The binder covered a stretch of beta strands and an adjoining loop, where aromatic rings and leucines lay among polar and charged side chains. That surface belonged to the target, a sequence from the preprotein translocase subunit SecA of Bacillaceae, and the binder was a nanobody.

The target sequence: MFVVYFFENKNLLLTQLLRHVPSVGEDLKIKGRKGKVSSVTNVEEQKFHVQIVLETVKKTTLVSAADNSKKKKR

The starting nanobody: QVQLVESGGGLVQPGGSLRLSCAASRSVSSMYEVGWYRQAPGKERESVASHNRDVGILYADSVKGRFTISRDNAKNTVYLQMNSLKPEDTAVYYCTTLGSNSVDYSWGQGTQVTVSS

The predicted pose of the binder on its target:
């Protein structure tokens, strides 16, 4: 088992115990958001830091669902 | 940044016990992870024990059942109870913390533990 720390830049999103360390370029879902692995660093024998670029949430879902057809954003 | 000061190391016979302490300059209850690493002469530094907010407490296989990580939030201190010590446990022990907004660990200066007859 590996201890995998998932980051968005300097923000620690979560830690998981995984049998396999994610690879650069892999698509995955973190806390319900889609993202892509941008880097993988072995920081200790069984510990890895994984940088994720999270997909931008669609504007209609960033604000309550009421913005989909009526307005918008912000 | 967090300042960490370890204490409690020393010379002990095989089979003995020691309790390491790590005083932190900030609240340990607010840290995402607290832990202990060790480095023996000529070897790479290795994780010994950690308490991570998401995955809980983890120990290196070599210390499971013998070492216990704990903390006292009122004293802002992290502990490592080391029982049934073996010569192979001889190393400098470092306290570490990781905050939720940093990729960099904070480290203490270390405390020497020597297990020898």

Numbering ran sequentially along each chain, with no antibody scheme. All structures and effects on binding were computed, and none was tested by experiment. Each round altered the incumbent, the best design up to that point.

The first round put isoleucine in place of the binder's Leu58, in CDR2, and proline in place of Val103, in CDR3. The leucine had rested on the target's Val3 and Leu17, the valine on its Phe7. The predicted interaction gained strength, and both changes were kept. Ile58 touched only Val3, while Pro103 met Phe7 and Lys10. Proline may have stiffened the loop, though the credit could not be divided.

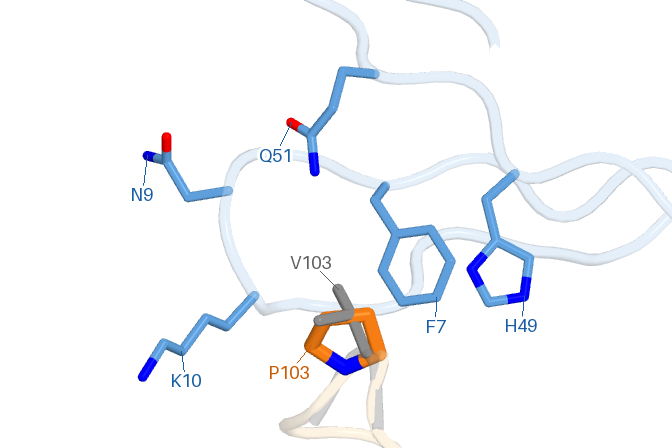
Proline in place of Val103 near the target's Phe7 and Lys10, with the old side chain gray, the new one orange and target residues blue. These views use one predicted model apiece and draw its polar contacts as dashes; the description keeps to bonds found in a majority of the models.

Next came asparagine in place of Ser100, whose backbone hydrogen-bonded to that of the target's Leu12, and tryptophan in place of Pro103, which lay against Phe7 and Lys10. The variant seemed, in the model, to bind less strongly than the incumbent. Tryptophan kept proline's partners, but Asn100 only grazed Leu12, suggesting a disturbed backbone pairing.

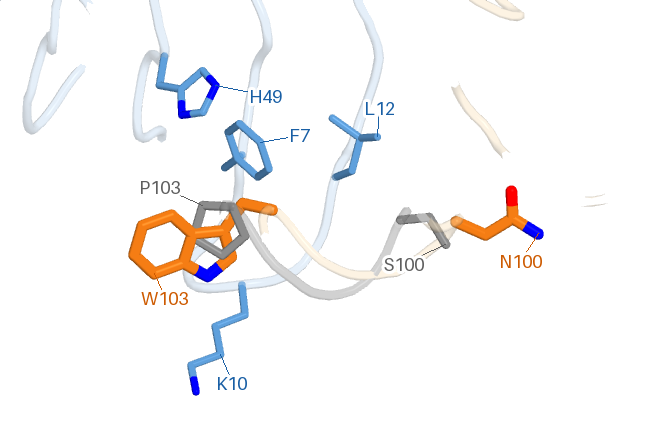
Tryptophan in place of Pro103 and asparagine in place of Ser100, with the target's Phe7, Lys10 and Leu12.

The third round tried asparagine in place of Tyr32, in CDR1, and tyrosine in place of Asp54, in CDR2. Both old residues touched and hydrogen-bonded to the target's Thr15; Tyr32 also covered Leu12, and Asp54 met Leu14. Predicted binding was far lower. No reliable docking emerged, perhaps because both holds on Thr15 were altered together.

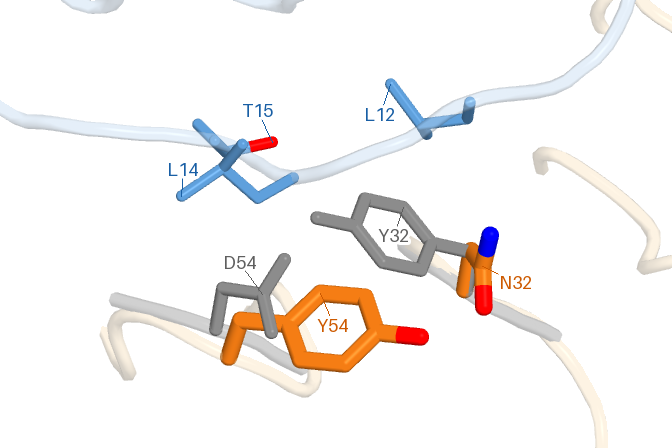
Tyrosine in place of Asp54 and asparagine in place of Tyr32, overlaid on the earlier pose beside the target's Leu12, Leu14 and Thr15.

Serine in place of Asp54 followed, with alanine in place of Ser102 in CDR3. The old residues had bonded to the target's backbone at Thr15 and Lys10, respectively. The modelled interaction lost a great deal of strength. Ser54 still touched Thr15 and Ala102 brushed Lys10, but neither hydrogen bond survived, a plausible cause.

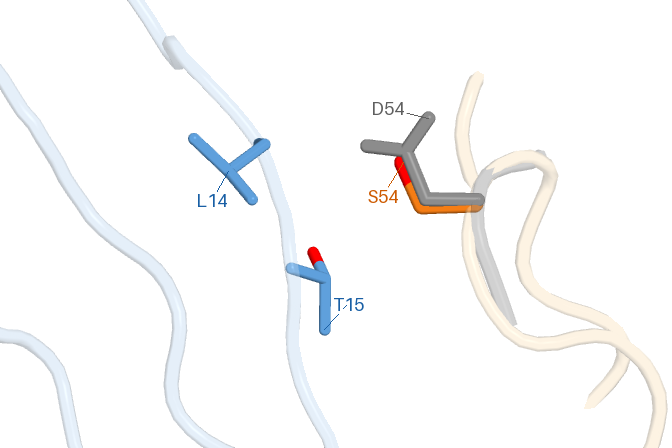
Serine in place of Asp54, beside the target's Leu14 and Thr15.

Round five combined glutamate in place of Ser102, the backbone partner of Lys10, with phenylalanine in place of CDR3's Tyr105, which leaned on and hydrogen-bonded to the target's His49. This variant was expected to bind far less strongly. Glu102 made no lasting contact, despite a charge that might have suited lysine. Phe105 touched Tyr5 and His49 but had no hydroxyl to bond with. Either loss could have mattered.

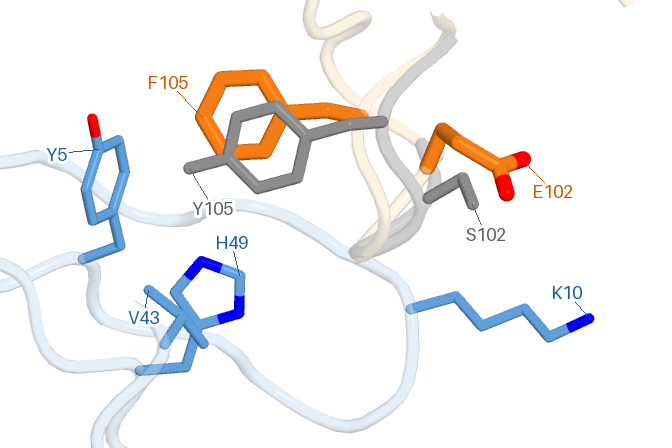
Phenylalanine in place of Tyr105 and glutamate in place of Ser102, with the target's Tyr5, Lys10 and His49.

Then came lysine in place of Ser100, which paired with Leu12, and tryptophan in place of Tyr105, which engaged His49. Computed binding was lower. Trp105 traded His49 for the target's Tyr5, and the binder's backbone bonds to Leu12, Lys10 and Glu44 disappeared. Lys100 sat near the target's Lys31, where repulsion may have added to the cost.

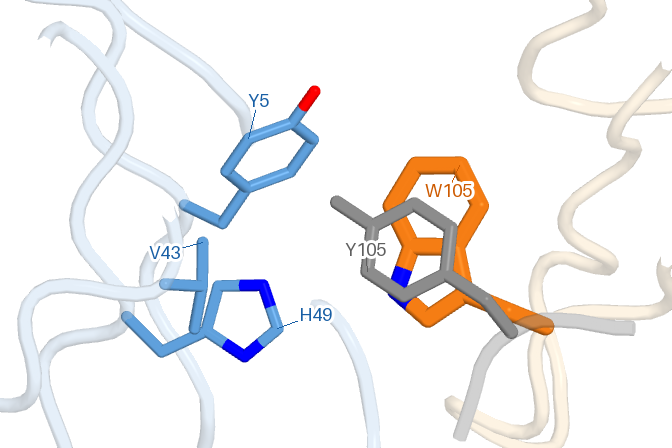
Tryptophan in place of Tyr105, near the target's Tyr5 and His49.

Round seven placed glutamate alone in place of Ser100, opposite Leu12. The predicted interaction weakened relative to the incumbent. The backbone bond remained, while the binder's Tyr105 stopped packing against His49. A longer side chain may have shifted the loop, and a negative charge evidently offered no net benefit.

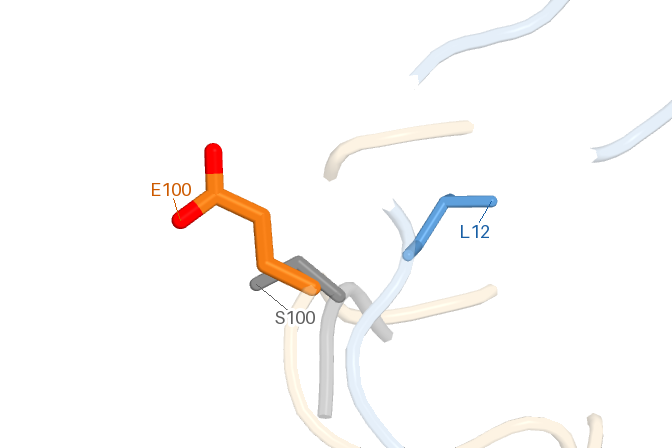
Glutamate in place of Ser100, beside the target's Leu12.

The eighth round put glutamine in place of Val55, a CDR2 residue lying across the target's Thr15, Gln16 and Leu17. In the model it seemed to bind about as strongly as the incumbent, which stayed. Gln55 added a hydrogen bond to Thr15's backbone but left Gln16, and the binder's Asp54 lost its packing on Thr15. Gains and losses apparently cancelled.

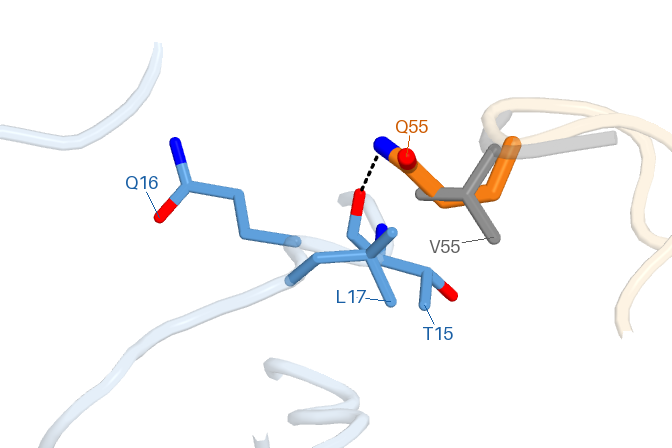
Glutamine in place of Val55, along the target's Thr15, Gln16 and Leu17.

Round nine brought two changes to CDR1: isoleucine in place of Val28, which had no regular target contact, and tryptophan in place of Tyr32, which sat against Leu12 and Thr15 and bonded to the latter. Predicted binding was higher, and both changes went forward. Trp32 spread over Leu12, Leu13 and Leu14 while still bonding to Thr15. The binder's Leu98 also reached Leu12, although its Arg53 approached the like-charged Lys31. Ile28 remained out of contact, so the broad ring burying leucines was the likelier explanation, though it was never tested alone.

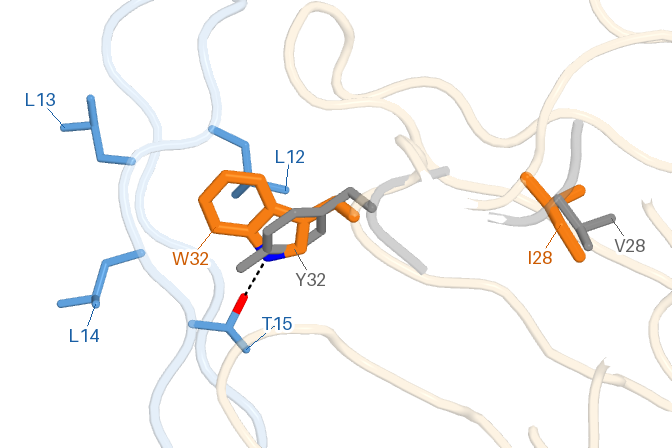
Tryptophan in place of Tyr32 and isoleucine in place of Val28, with the target's Leu12, Leu13, Leu14 and Thr15.

Isoleucine then went in place of Pro103, the neighbor of the target's Phe7 and Lys10. The computed interaction lost much of its strength. Ile103 reached Phe7 only, as valine had. Since tryptophan had touched both partners in a variant that also fell short, proline's constraint on the backbone may have counted beyond its contacts.

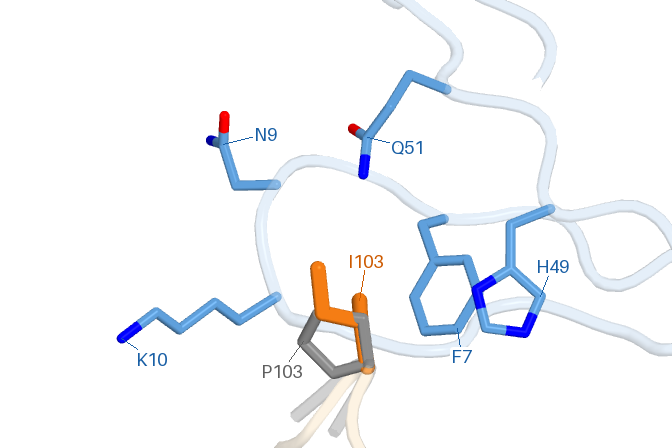
Isoleucine in place of Pro103, near the target's Phe7 and Lys10.

Round eleven paired isoleucine in place of CDR1's Glu33 with glutamine in place of Asp54. Glu33 touched and hydrogen-bonded to the target's Tyr5 and formed a salt bridge with its Lys47; Asp54 held Thr15. The variant was predicted to bind far less strongly. It found no dependable pose, possibly because both carboxylates were gone.

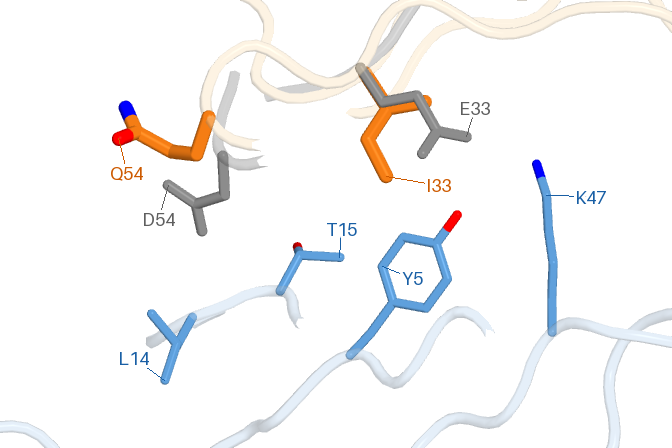
Glutamine in place of Asp54 and isoleucine in place of Glu33, overlaid on the earlier pose with the target's Tyr5, Thr15 and Lys47.

The twelfth round tried tyrosine in place of Ser100, still paired with Leu12. Modelled binding was lower. The backbone bond persisted, and the binder's Tyr105 even gained a hydrogen bond to Tyr5, so the contacts did not explain the decline.

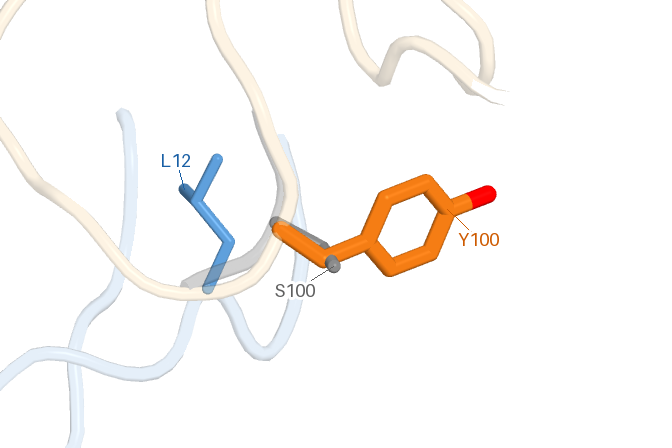
Tyrosine in place of Ser100, beside the target's Leu12.

Next, glutamate went in place of Asp54, which bonded to Thr15's backbone. The predicted interaction lost considerable strength. Yet Glu54 kept that bond, added one to Thr15's side chain and touched Leu14. These contacts gave no reason for the drop; perhaps only aspartate's particular length and shape suited the loop.

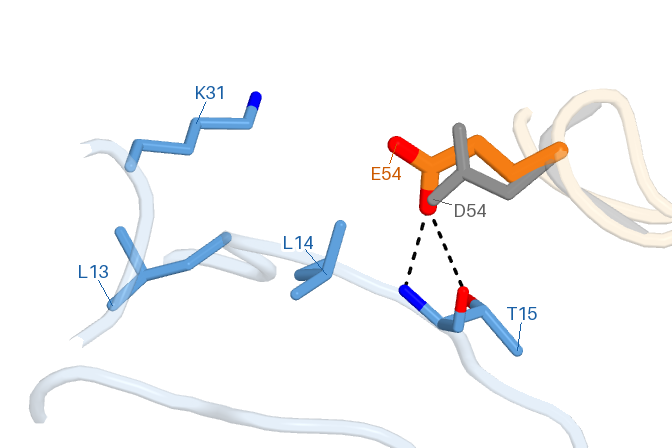
Glutamate in place of Asp54, near the target's Leu14, Thr15 and Lys31.

Round fourteen returned to tyrosine in place of Asp54, against Thr15, now by itself. The model suggested far weaker binding than the incumbent's. No trustworthy pose appeared, so this change sufficed to unsettle the modelled complex, presumably because a bulky ring could not reproduce aspartate's fit.

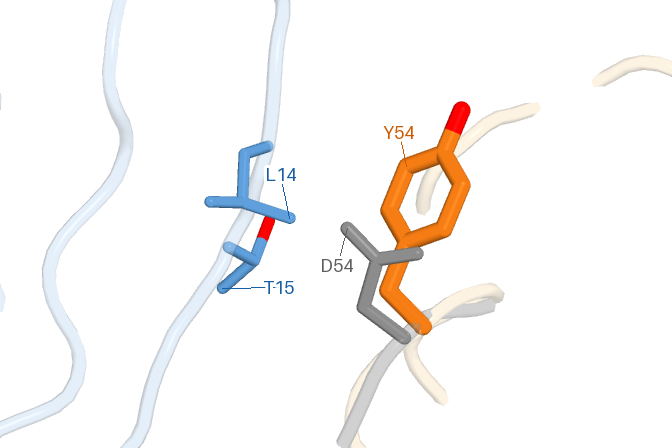
Tyrosine in place of Asp54, overlaid on the earlier pose beside the target's Leu14 and Thr15.

Then came tyrosine in place of Glu33, the partner of Tyr5 and Lys47, with glycine in place of Ser100, the partner of Leu12. Expected binding was far lower. Again the binder could not be placed with confidence. Losing the salt bridge or loosening CDR3 could each have contributed.

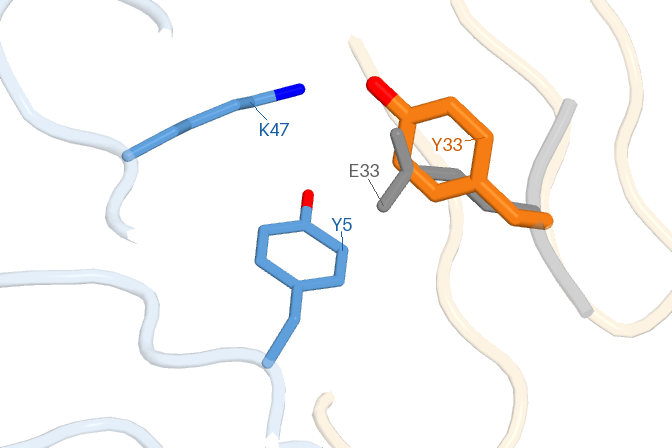
Tyrosine in place of Glu33, overlaid on the earlier pose with the target's Tyr5 and Lys47.

Round sixteen put tyrosine in place of Ser50, a CDR2 residue that only skimmed the target's Lys47. The predicted interaction gained strength over the incumbent, and the change was kept. Tyr50 lay against Lys47, probably because a flat ring suited lysine's hydrocarbon stem. The binder's Tyr105 now bonded to Lys47, its framework Tyr37 bonded to Glu44, and its Ile58 reached Leu17, while its Ser47 let go of Glu44 and Lys47.

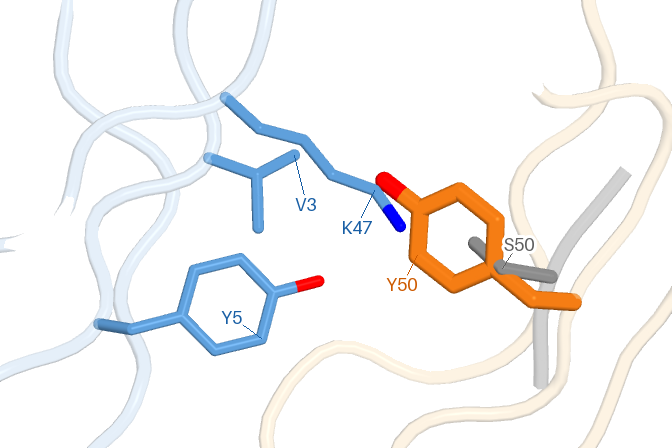
Tyrosine in place of Ser50, with the target's Val3, Tyr5 and Lys47.

That variant was the best overall. It carried Ile28, Trp32, Tyr50, Ile58 and Pro103, and was predicted to bind far better than the starting design, through a confidently modelled interface.

Its sequence: QVQLVESGGGLVQPGGSLRLSCAASRSISSMWEVGWYRQAPGKERESVAYHNRDVGIIYADSVKGRFTISRDNAKNTVYLQMNSLKPEDTAVYYCTTLGSNSPDYSWGQGTQVTVSS

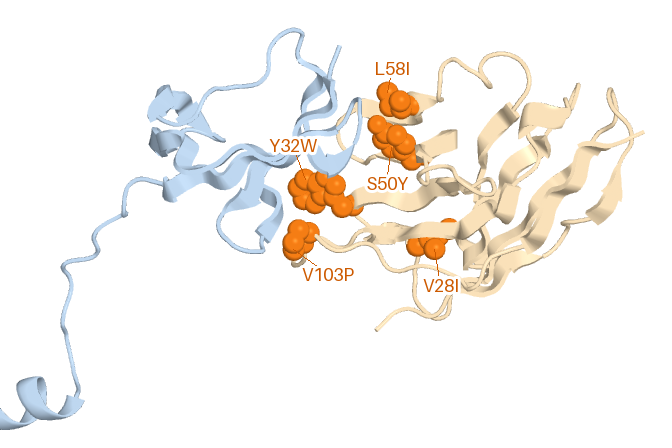
The whole final complex, with the target pale blue, the binder pale orange and side chains differing from the start as orange spheres.

For this target, the predictions favored a broad aromatic ring at binder position 32, covering the target's Leu12 to Leu14, and tyrosine at 50, against its Lys47. They favored aspartate specifically at 54, bonded to Thr15. In CDR3 they preferred serines at 100 and 102, pairing backbones with Leu12 and Lys10, and proline at 103 beside Phe7. Glutamate at 33, engaging Tyr5 and Lys47, and tyrosine at 105 also seemed worth keeping, though neither was changed alone. Position 55 accepted valine or glutamine. The predictions argued against enlarging Ser100, exchanging Pro103 for another hydrophobic residue, or replacing Asp54, even with glutamate and its extra hydrogen bond.